The target is a bacterial protein of the glyoxalase/bleomycin resistance protein/dioxygenase family. Its binding site lies largely on β-strands, where Trp, Leu, Val, Tyr and Phe side chains sit among polar and acidic ones, with loops and a short helical stretch alongside. The binder is a 114-residue nanobody, numbered sequentially rather than by an antibody scheme. All structures and binding effects here are computed, and none has been measured.

Target sequence: MGWMDLTVKDAESVRDFYKDVVGWSATGLDMGGYEDFVMMPPGGGDTPAGGICHARGKNADVPPGWMIYITVADLEQSLERVTAMGGKLRGTIRGSATTGRFCFIEDPSGTVCGLYQSGSD

Starting nanobody: QVQLQESGGGLVQAGGSLRLSCAASGSISSISAMGWYRQAPGKQREFVAISYFVRYDVAGSVKGRFTISRDNAKNTVYLQMNSLEPEDTAVYYCNVFTKGRHYWGQGTQVTVSA

The predicted pose of the binder on its target:
């Protein structure tokens, strides 16, 4: 399963932008004094469209832009192939064995995405 | 259609530790949010901690003492509570947000004696 989210300074304003422009609806998740948002597509389906989140705390340094998290079977093996194929790791591996581990990479075009390994180490 | 089973509450002396568990059954995934709230007698329910995909946070009042973690293979969220104080006494509720809906557990009592 893949995921995408957008990490911004003012998530409420950006939430409202996407509600108006693409017809998404939003549910707030209480983060302890602020909310991040799970966005749902129009038409009443149960699958979220993505997240709109605040760039604060542990998330202050998530790269800008819509971040796509691509699920991989073996994060270390994928990172070896990233380097071999002209990409690079951006930052460090984060997360845990049970929640899942993730990192950000840059492909040879300079495009940033996330890699995610679900918790099965 | 999500069923939640909480465990791990009890009576503990101040300074002690407890670990709460909440196992979810039904349709949840790694992008479902799982978290903890608590309600002390005569008070409103308050946020304690959340885990949501690769993101997590805890309430400021418990920062450094409580840790949220999650095992996606078991659909289970945990709350490790260390350095417990009498003001942590409350019923602790598991919450799961998935498929546009919040689901609540029945709560587990945590009592911290002086």
């Amino acid at each position: 399963m893949g995921w995408m989210d957008l990490t911004v300074k003012d998530a409420e304003s950006v939430r409202d932008f996407y509600k108006d422009v693409v017809g998404w609806s939003a549910t707030g998740l209480d983060m302890g004094g602020y909310e991040d948002f799970v966005m749902m597509p129009p038409g009443g389906g149960d699958t979220p469209a993505g997240g709109i989140c605040h760039a604060r705390g542990k998330n202050a340094d998530v790269p800008p832009g819509w971040m796509i998290y691509i699920t991989v079977a073996d994060l270390e093996q994928s990172l070896e192939r990233v380097t071999a194929m002209g990409g690079k790791l951006r930052g460090t591996i984060r997360g845990s064995a049970t929640t899942g581990r993730f990192c950000f990479i840059e492909d040879p075009s300079g495009t940033v995405c996330g890699l995610y390994q679900s918790g099965s180490d | 259609q999500v069923q939640l089973q909480e465990s791990g509450g009890g009576l503990v002396q101040a300074g002690g530790s407890l670990r709460l568990s909440c196992a979810a059954s039904g349709s949840i995934s790694s992008i479902s949010a799982m978290g903890w709230y608590r309600q002390a007698p005569g008070k409103q329910r308050e946020f304690v901690a959340i885990s949501y995909f690769v993101r997590y946070d805890v309430a400021g009042s418990v920062k450094g003492r409580f840790t949220i973690s999650r095992d996606n293979a078991k659909n289970t969220v945990y709350l490790q509570m260390n350095s417990l104080e009498p003001e942590d006494t409350a019923v602790y509720y598991c919450n799961v947000f998935t498929k546009g809906r919040h689901y609540w557990g029945q709560g587990t009592q945590v009592t911290v004696s002086a």

In the starting model, the nanobody's CDR2 lies across target Trp3, Met31, Cys53, Tyr69 and Phe102. CDR1 reaches the target's N-terminus, CDR3 meets target Leu29 and Val38, and framework residues 70 to 72 run beside target Thr98 and Thr99. Every replacement is in the nanobody, and each mutant is made from the running best and compared with it.

The mutant p.Ile50Phe/p.Tyr52Ser/p.Tyr56Asp is predicted to be very harmful. In the parent, Ile50 rests on target Met31, Tyr52 covers target Trp3, Leu29 and Cys53, and Tyr56 hydrogen-bonds to target Lys58. The mutant has no reliable bound arrangement, so we can only infer that removing two aromatic rings while enlarging position 50 spoils the fit.

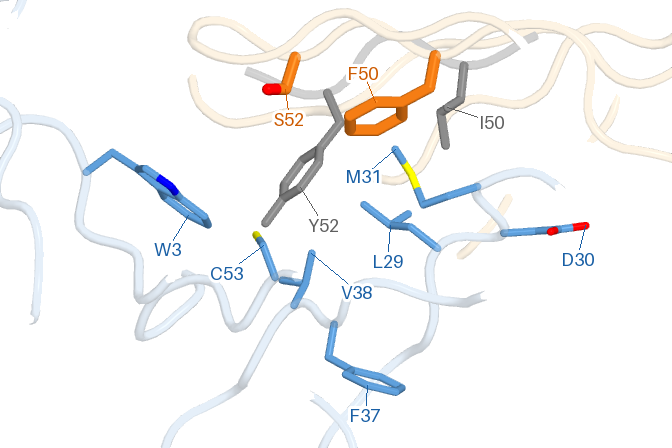
Close-up of p.Ile50Phe/p.Tyr52Ser near target Trp3, Leu29 and Met31, with old side chains gray, new ones orange and target residues blue. These views use one predicted model apiece and draw its polar contacts as dashes; only those that persist from model to model count as bonds in the text.

With p.Phe53His/p.Arg55Thr, the change is predicted to be harmless. His53 keeps target Trp3 but gives up Tyr69 and Tyr116. Thr55 trades arginine's salt bridge with target Asp5 and hydrogen bond to Thr7 for a hydrogen bond to Asn59. The contacts do not explain why these losses cost so little, and the starting design stays.

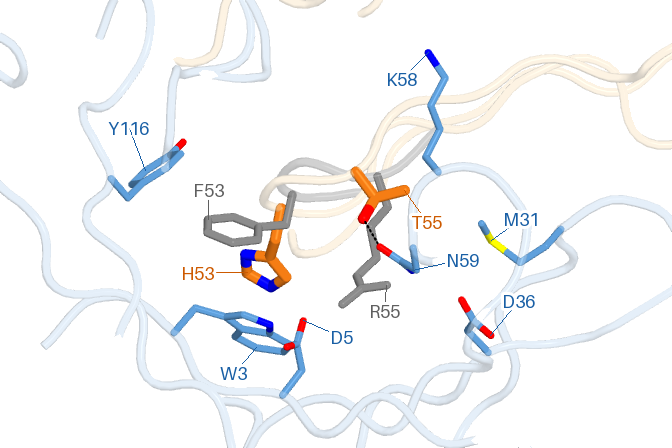
The replacements p.Phe53His/p.Arg55Thr beside target Trp3, Asp5, Asn59 and Tyr116.

For p.Ile50Gln/p.Arg55Tyr, the predicted effect is severely harmful. It puts a polar amide in place of the isoleucine on target Met31 and removes the charge that paired with target Asp5. The model cannot place this nanobody with confidence, so neither replacement can be singled out.

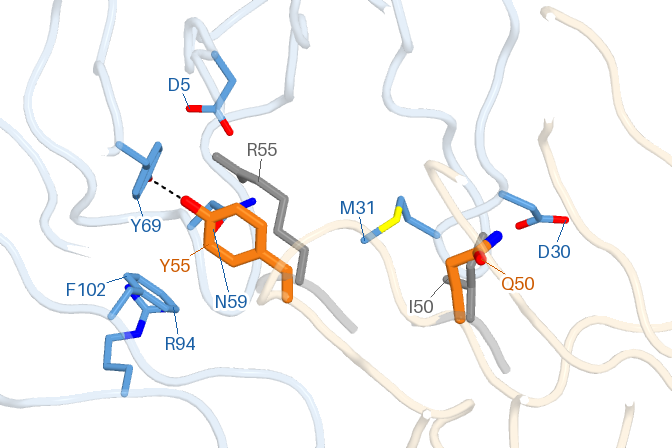
The replacements p.Ile50Gln/p.Arg55Tyr near target Asp5, Asp30 and Met31.

The combination p.Ile31Tyr/p.Tyr52Ile/p.Phe53Asn is predicted to be harmful. In CDR1, Tyr31 adds a hydrogen bond to the backbone of target Gly2. However, Ile52 leaves target Trp3 and Cys53, touching only Leu29 and Met31, and Asn53 loses target Tyr69 and Tyr116. The reduced aromatic cover probably outweighs the new bond.

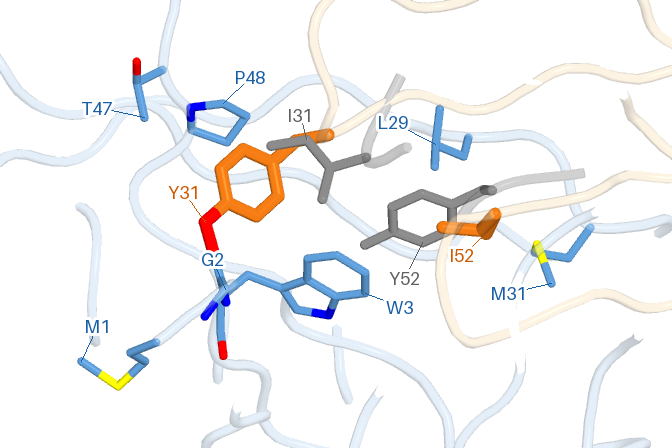
The replacements p.Ile31Tyr/p.Tyr52Ile with target Gly2, Trp3, Leu29 and Met31.

Making p.Tyr52Trp/p.Val54Ile/p.Arg55Tyr is predicted to be harmless, with no clear gain. The larger Trp52 extends to target Asp36 and Val38, and Ile54 reaches target Tyr69. Tyr55 still meets target Asp5, but through a neutral hydrogen bond instead of a salt bridge. Better packing and weaker electrostatics may cancel, and the mutant is not kept.

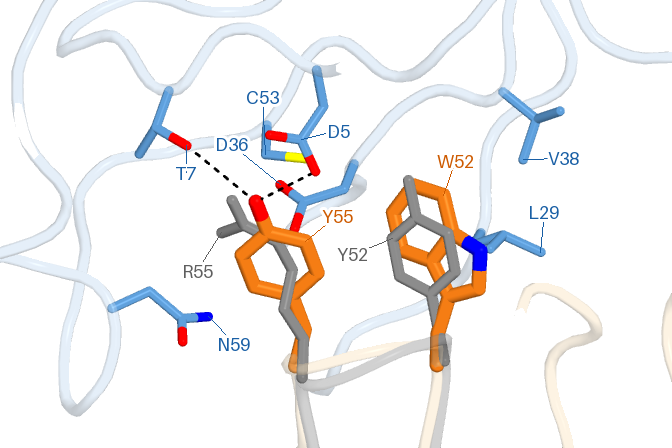
The replacements p.Tyr52Trp/p.Arg55Tyr among target Asp5, Leu29, Val38 and Cys53.

The pair p.Ser30Ile/p.Lys99Gly is predicted to be helpful. Ser30 in CDR1 only grazes target Met1 and Tyr116, whereas isoleucine settles against the Tyr116 ring. In CDR3, Gly99 all but abandons lysine's contact with target Asp46. The new hydrophobic contact is a plausible source of the gain, though it is not tested alone. Both replacements enter the running best.

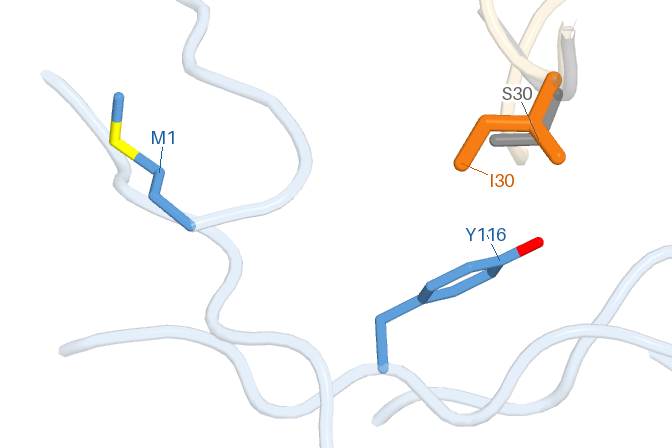
The replacement p.Ser30Ile beside target Met1 and Tyr116.

On that background, p.Tyr52Trp/p.Val54Ile/p.Asp57Gly is predicted to be helpful. Trp52 forgoes the hydrogen bond that tyrosine makes here to target Asp36, but its broad indole spans target Trp3, Leu29, Asp36, Val38, Gly51 and Cys53. Ile54 keeps target Phe102 and exchanges Tyr116 for Tyr69, while Gly57 drops a hydrogen bond to target Tyr34. Unlike the earlier mutant with Trp52 and Ile54, this one retains Arg55, although positions 30, 57 and 99 also differ. It becomes the running best.

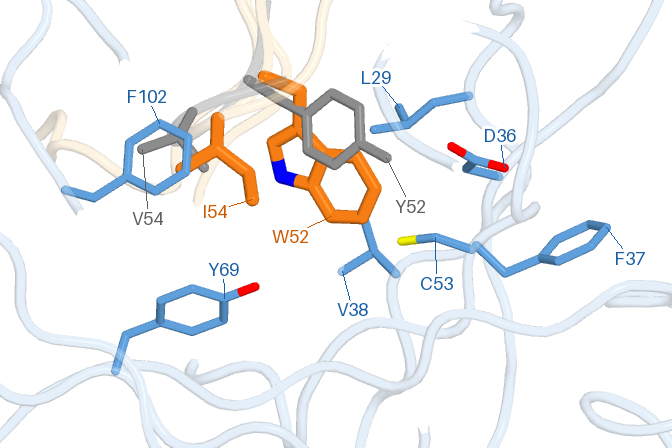
The replacements p.Tyr52Trp/p.Val54Ile against target Leu29, Val38, Tyr69 and Phe102.

The mutant p.Arg55Tyr/p.Ala59His is predicted to be harmful. Tyr55 preserves packing on target Cys53 and Asn59, but loses the bond to Thr7 and reduces the Asp5 salt bridge to a hydrogen bond. Ala59 only brushes target Gly32, and histidine finds no lasting partner. The lost charge pair may matter, though His59 could share the cost.

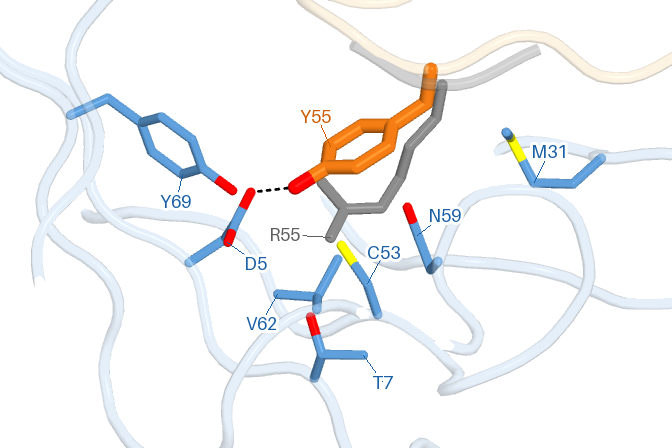
The replacement p.Arg55Tyr near target Asp5, Thr7, Cys53 and Asn59.

A strongly harmful effect is predicted for p.Phe53Val/p.Ile54Pro/p.Tyr56Asn. Val53 slips off target Trp3, Asn56 loses tyrosine's hold on target Lys58, and the whole nanobody shifts, pulling its Ile31 away from target Trp3 and Pro48. Pro54 still touches target Tyr69 and Phe102, but proline restricts the backbone and may reshape CDR2.

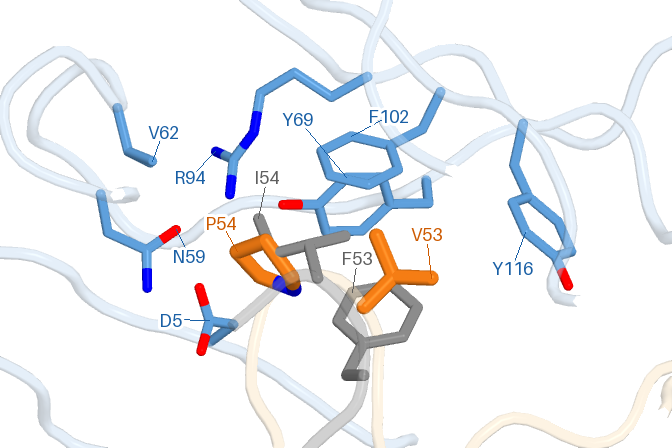
The replacements p.Phe53Val/p.Ile54Pro near target Tyr69, Phe102 and Tyr116.

The set p.Ile31Asp/p.Ile54Pro/p.Tyr56Thr is predicted to be harmful. Asp31 brings a charge against target Trp3 and no longer reaches Pro48. Pro54 loses target Tyr69, and the short Thr56 lets go of target Lys58. Each replacement thins the packing, so the cost may well be shared.

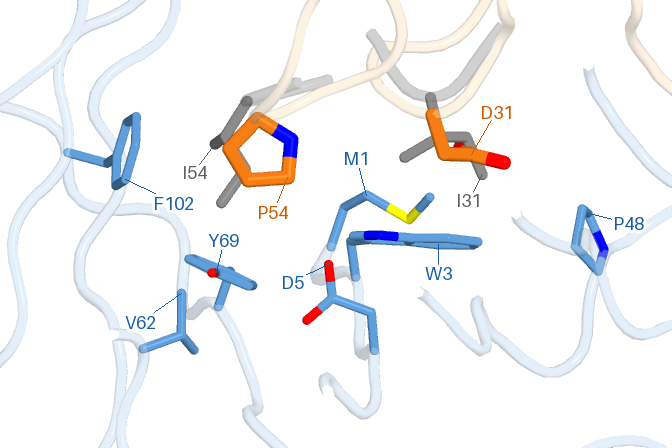
The replacements p.Ile31Asp/p.Ile54Pro with target Trp3, Pro48, Tyr69 and Phe102.

Introducing p.Ile31Asn/p.Trp52Tyr/p.His102Phe is predicted to be harmful. Phe102 in the nanobody's CDR3 lies more closely on target Thr27 and Leu29 than histidine does. But Asn31 loses target Pro48, and Tyr52 covers only Leu29 and Val38 of tryptophan's footprint. The added contact apparently cannot repay those losses.

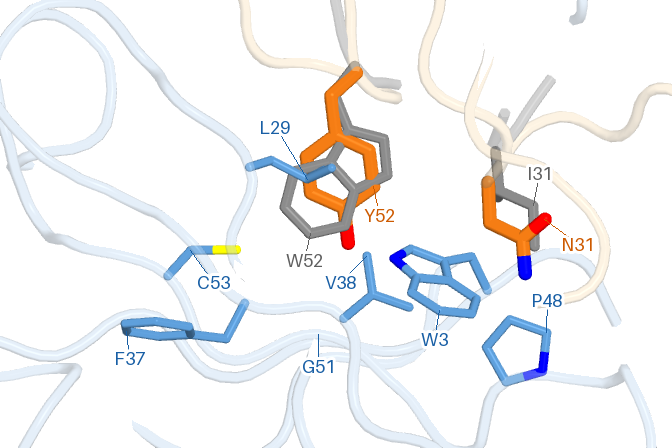
The replacements p.Ile31Asn/p.Trp52Tyr among target Trp3, Leu29, Val38 and Pro48.

For p.Ile30Ser/p.Trp52Tyr/p.Gly57Glu, the prediction is a harmful change. Glu57 gains packing on target Met31 and a hydrogen bond to Tyr34, and Ser30 still touches target Tyr116. Tyr52 again withdraws from target Trp3, Gly51 and Cys53, which makes the smaller ring the likeliest cause.

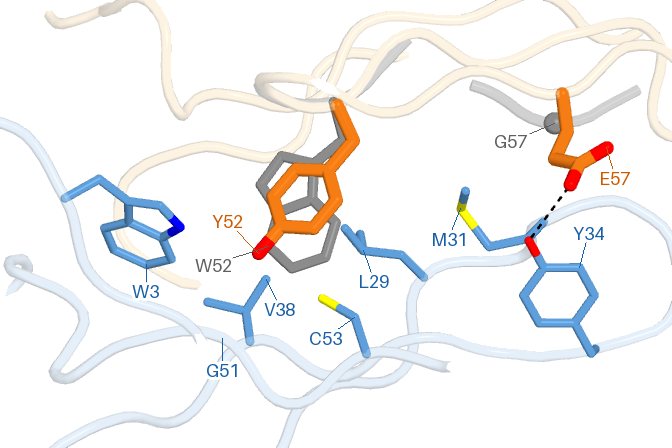
The replacements p.Trp52Tyr/p.Gly57Glu near target Trp3, Leu29, Met31 and Tyr34.

The mutant p.Ile30Ser/p.Ile54Pro/p.Gly57Asp is predicted to be highly harmful. Ser30 now scarcely reaches target Tyr116, Asp57 only skims target Tyr34, and the nanobody's Asp71 leaves target Thr98. Pro54 keeps isoleucine's partners, target Tyr69 and Phe102. These modest changes hardly account for so large a drop; strain from gaining a proline and losing a glycine in one loop is a possibility.

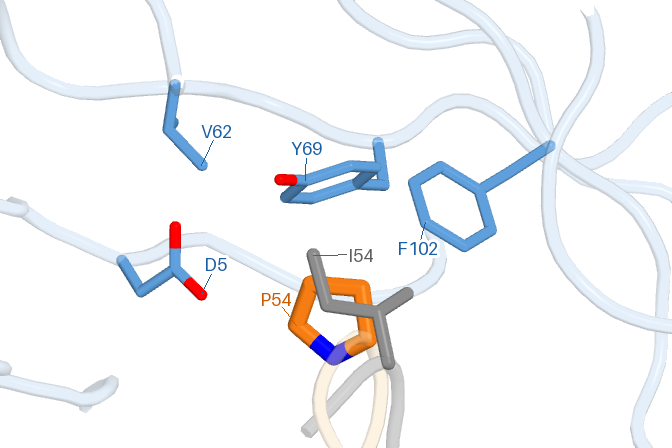
The replacement p.Ile54Pro beside target Tyr69 and Phe102.

With p.Arg55Glu/p.Gly57Thr, the effect is predicted to be harmful. Glu55 hydrogen-bonds to target Asn59, but forfeits the Asp5 salt bridge and puts a negative charge near target Asp36. Thr57 adds contact with target Met31. Charge reversal between two aspartates is the natural explanation.

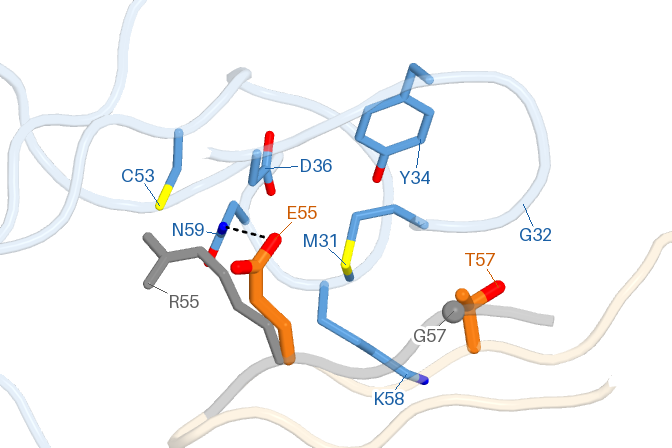
The replacements p.Arg55Glu/p.Gly57Thr near target Met31, Asp36 and Asn59.

The combination p.Trp52Tyr/p.Arg55Met/p.Gly57Val is predicted to be very harmful. Tyr52 retreats to target Leu29 and Val38, and Met55 cannot supply arginine's polar bonds to target Asp5 and Thr7. Met55 and Val57 both lean on target Met31, while the framework's grip on target Thr98 loosens. Weakening positions 52 and 55 together probably explains the size of the loss.

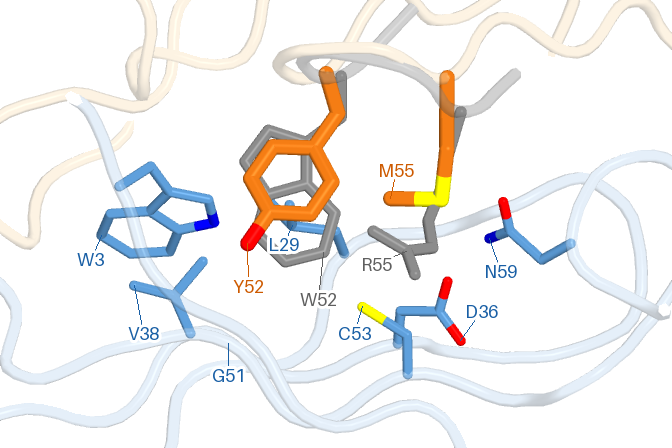
The replacements p.Trp52Tyr/p.Arg55Met with target Leu29, Val38, Cys53 and Asn59.

In CDR3, p.Phe97Tyr/p.Gly99Lys is predicted to be harmless. Tyr97 keeps phenylalanine's packing on target Thr27, Leu29 and Val38, and its hydroxyl bonds to Thr27. Lys99 regains target Asp46. Neither addition brings an evident benefit, perhaps because polar groups there are equally well served by water, and the running best is unchanged.

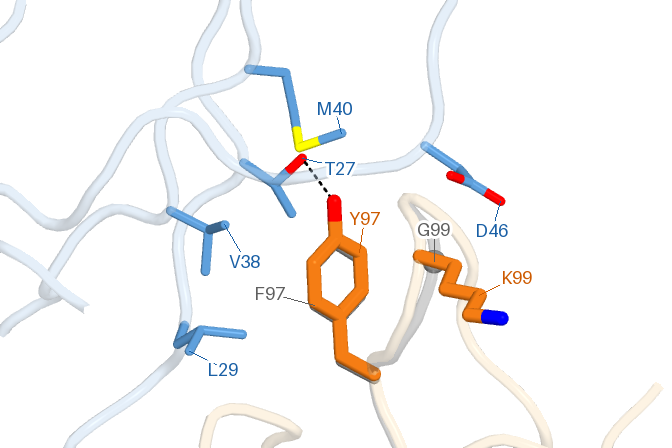
The replacements p.Phe97Tyr/p.Gly99Lys beside target Thr27, Leu29, Val38 and Asp46.

The pair p.Ile50His/p.Ala59Phe is predicted to be harmful. His50 exchanges isoleucine's packing on target Leu29 and Met31 for a hydrogen bond to the backbone of target Asp30, probably a poor trade on this nonpolar patch. Phe59 makes no stable contact with the target.

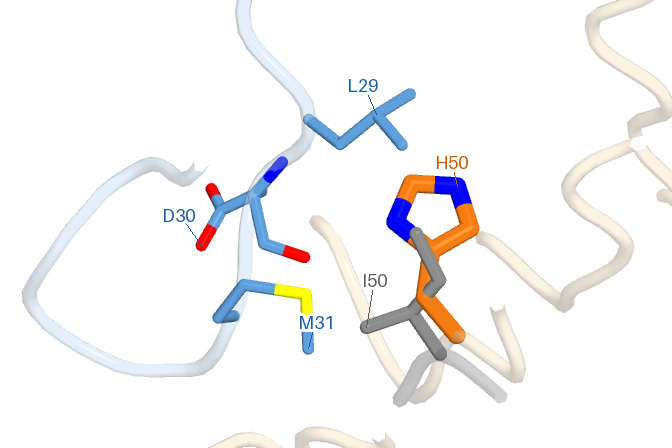
The replacement p.Ile50His near target Leu29, Asp30 and Met31.

The best design overall carries p.Ser30Ile/p.Tyr52Trp/p.Val54Ile/p.Asp57Gly/p.Lys99Gly. It is predicted to bind far better than the starting nanobody, and its interface is modelled with confidence.

Final nanobody: QVQLQESGGGLVQAGGSLRLSCAASGSISIISAMGWYRQAPGKQREFVAISWFIRYGVAGSVKGRFTISRDNAKNTVYLQMNSLEPEDTAVYYCNVFTGGRHYWGQGTQVTVSA

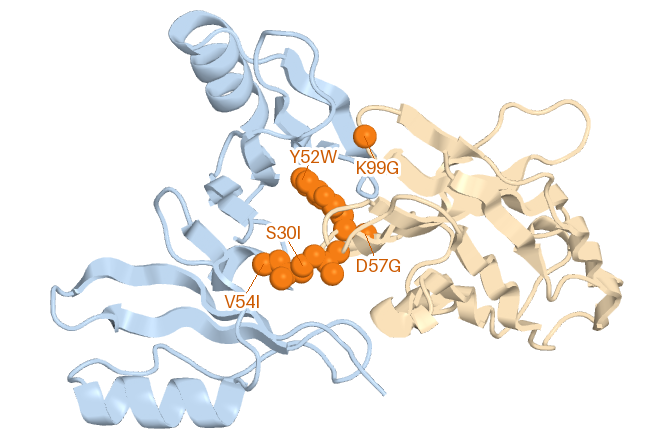
The whole final complex, with the target pale blue, the nanobody pale orange and side chains that differ from the start as orange spheres.

For this target, the predictions favor a large, mostly hydrophobic CDR2 surface, although every replacement was judged in combination with others. Nanobody position 52 suits tryptophan, spanning target Trp3, Leu29, Val38 and Cys53. Isoleucines suit position 50 on target Leu29 and Met31, position 54 on target Tyr69 and Phe102, position 30 on target Tyr116, and position 31 on target Trp3 and Pro48. Aromatic rings fit at 53 against target Trp3, at 56 against target Lys58, and at 97 over target Leu29 and Val38. Arginine is preferred at 55, facing target Asp5, though threonine and tyrosine are tolerated in some combinations. Glycine serves at 57 and 99, and the unaltered framework residues 70 to 72 hold target Thr98 and Thr99.

The predictions argue against proline at 54, smaller side chains at 52 or 56, an acid at 55, polar or aromatic substitutes at 31 and 50, and bulk at 59. They give little reason to exchange hydrophobic packing for an extra hydrogen bond.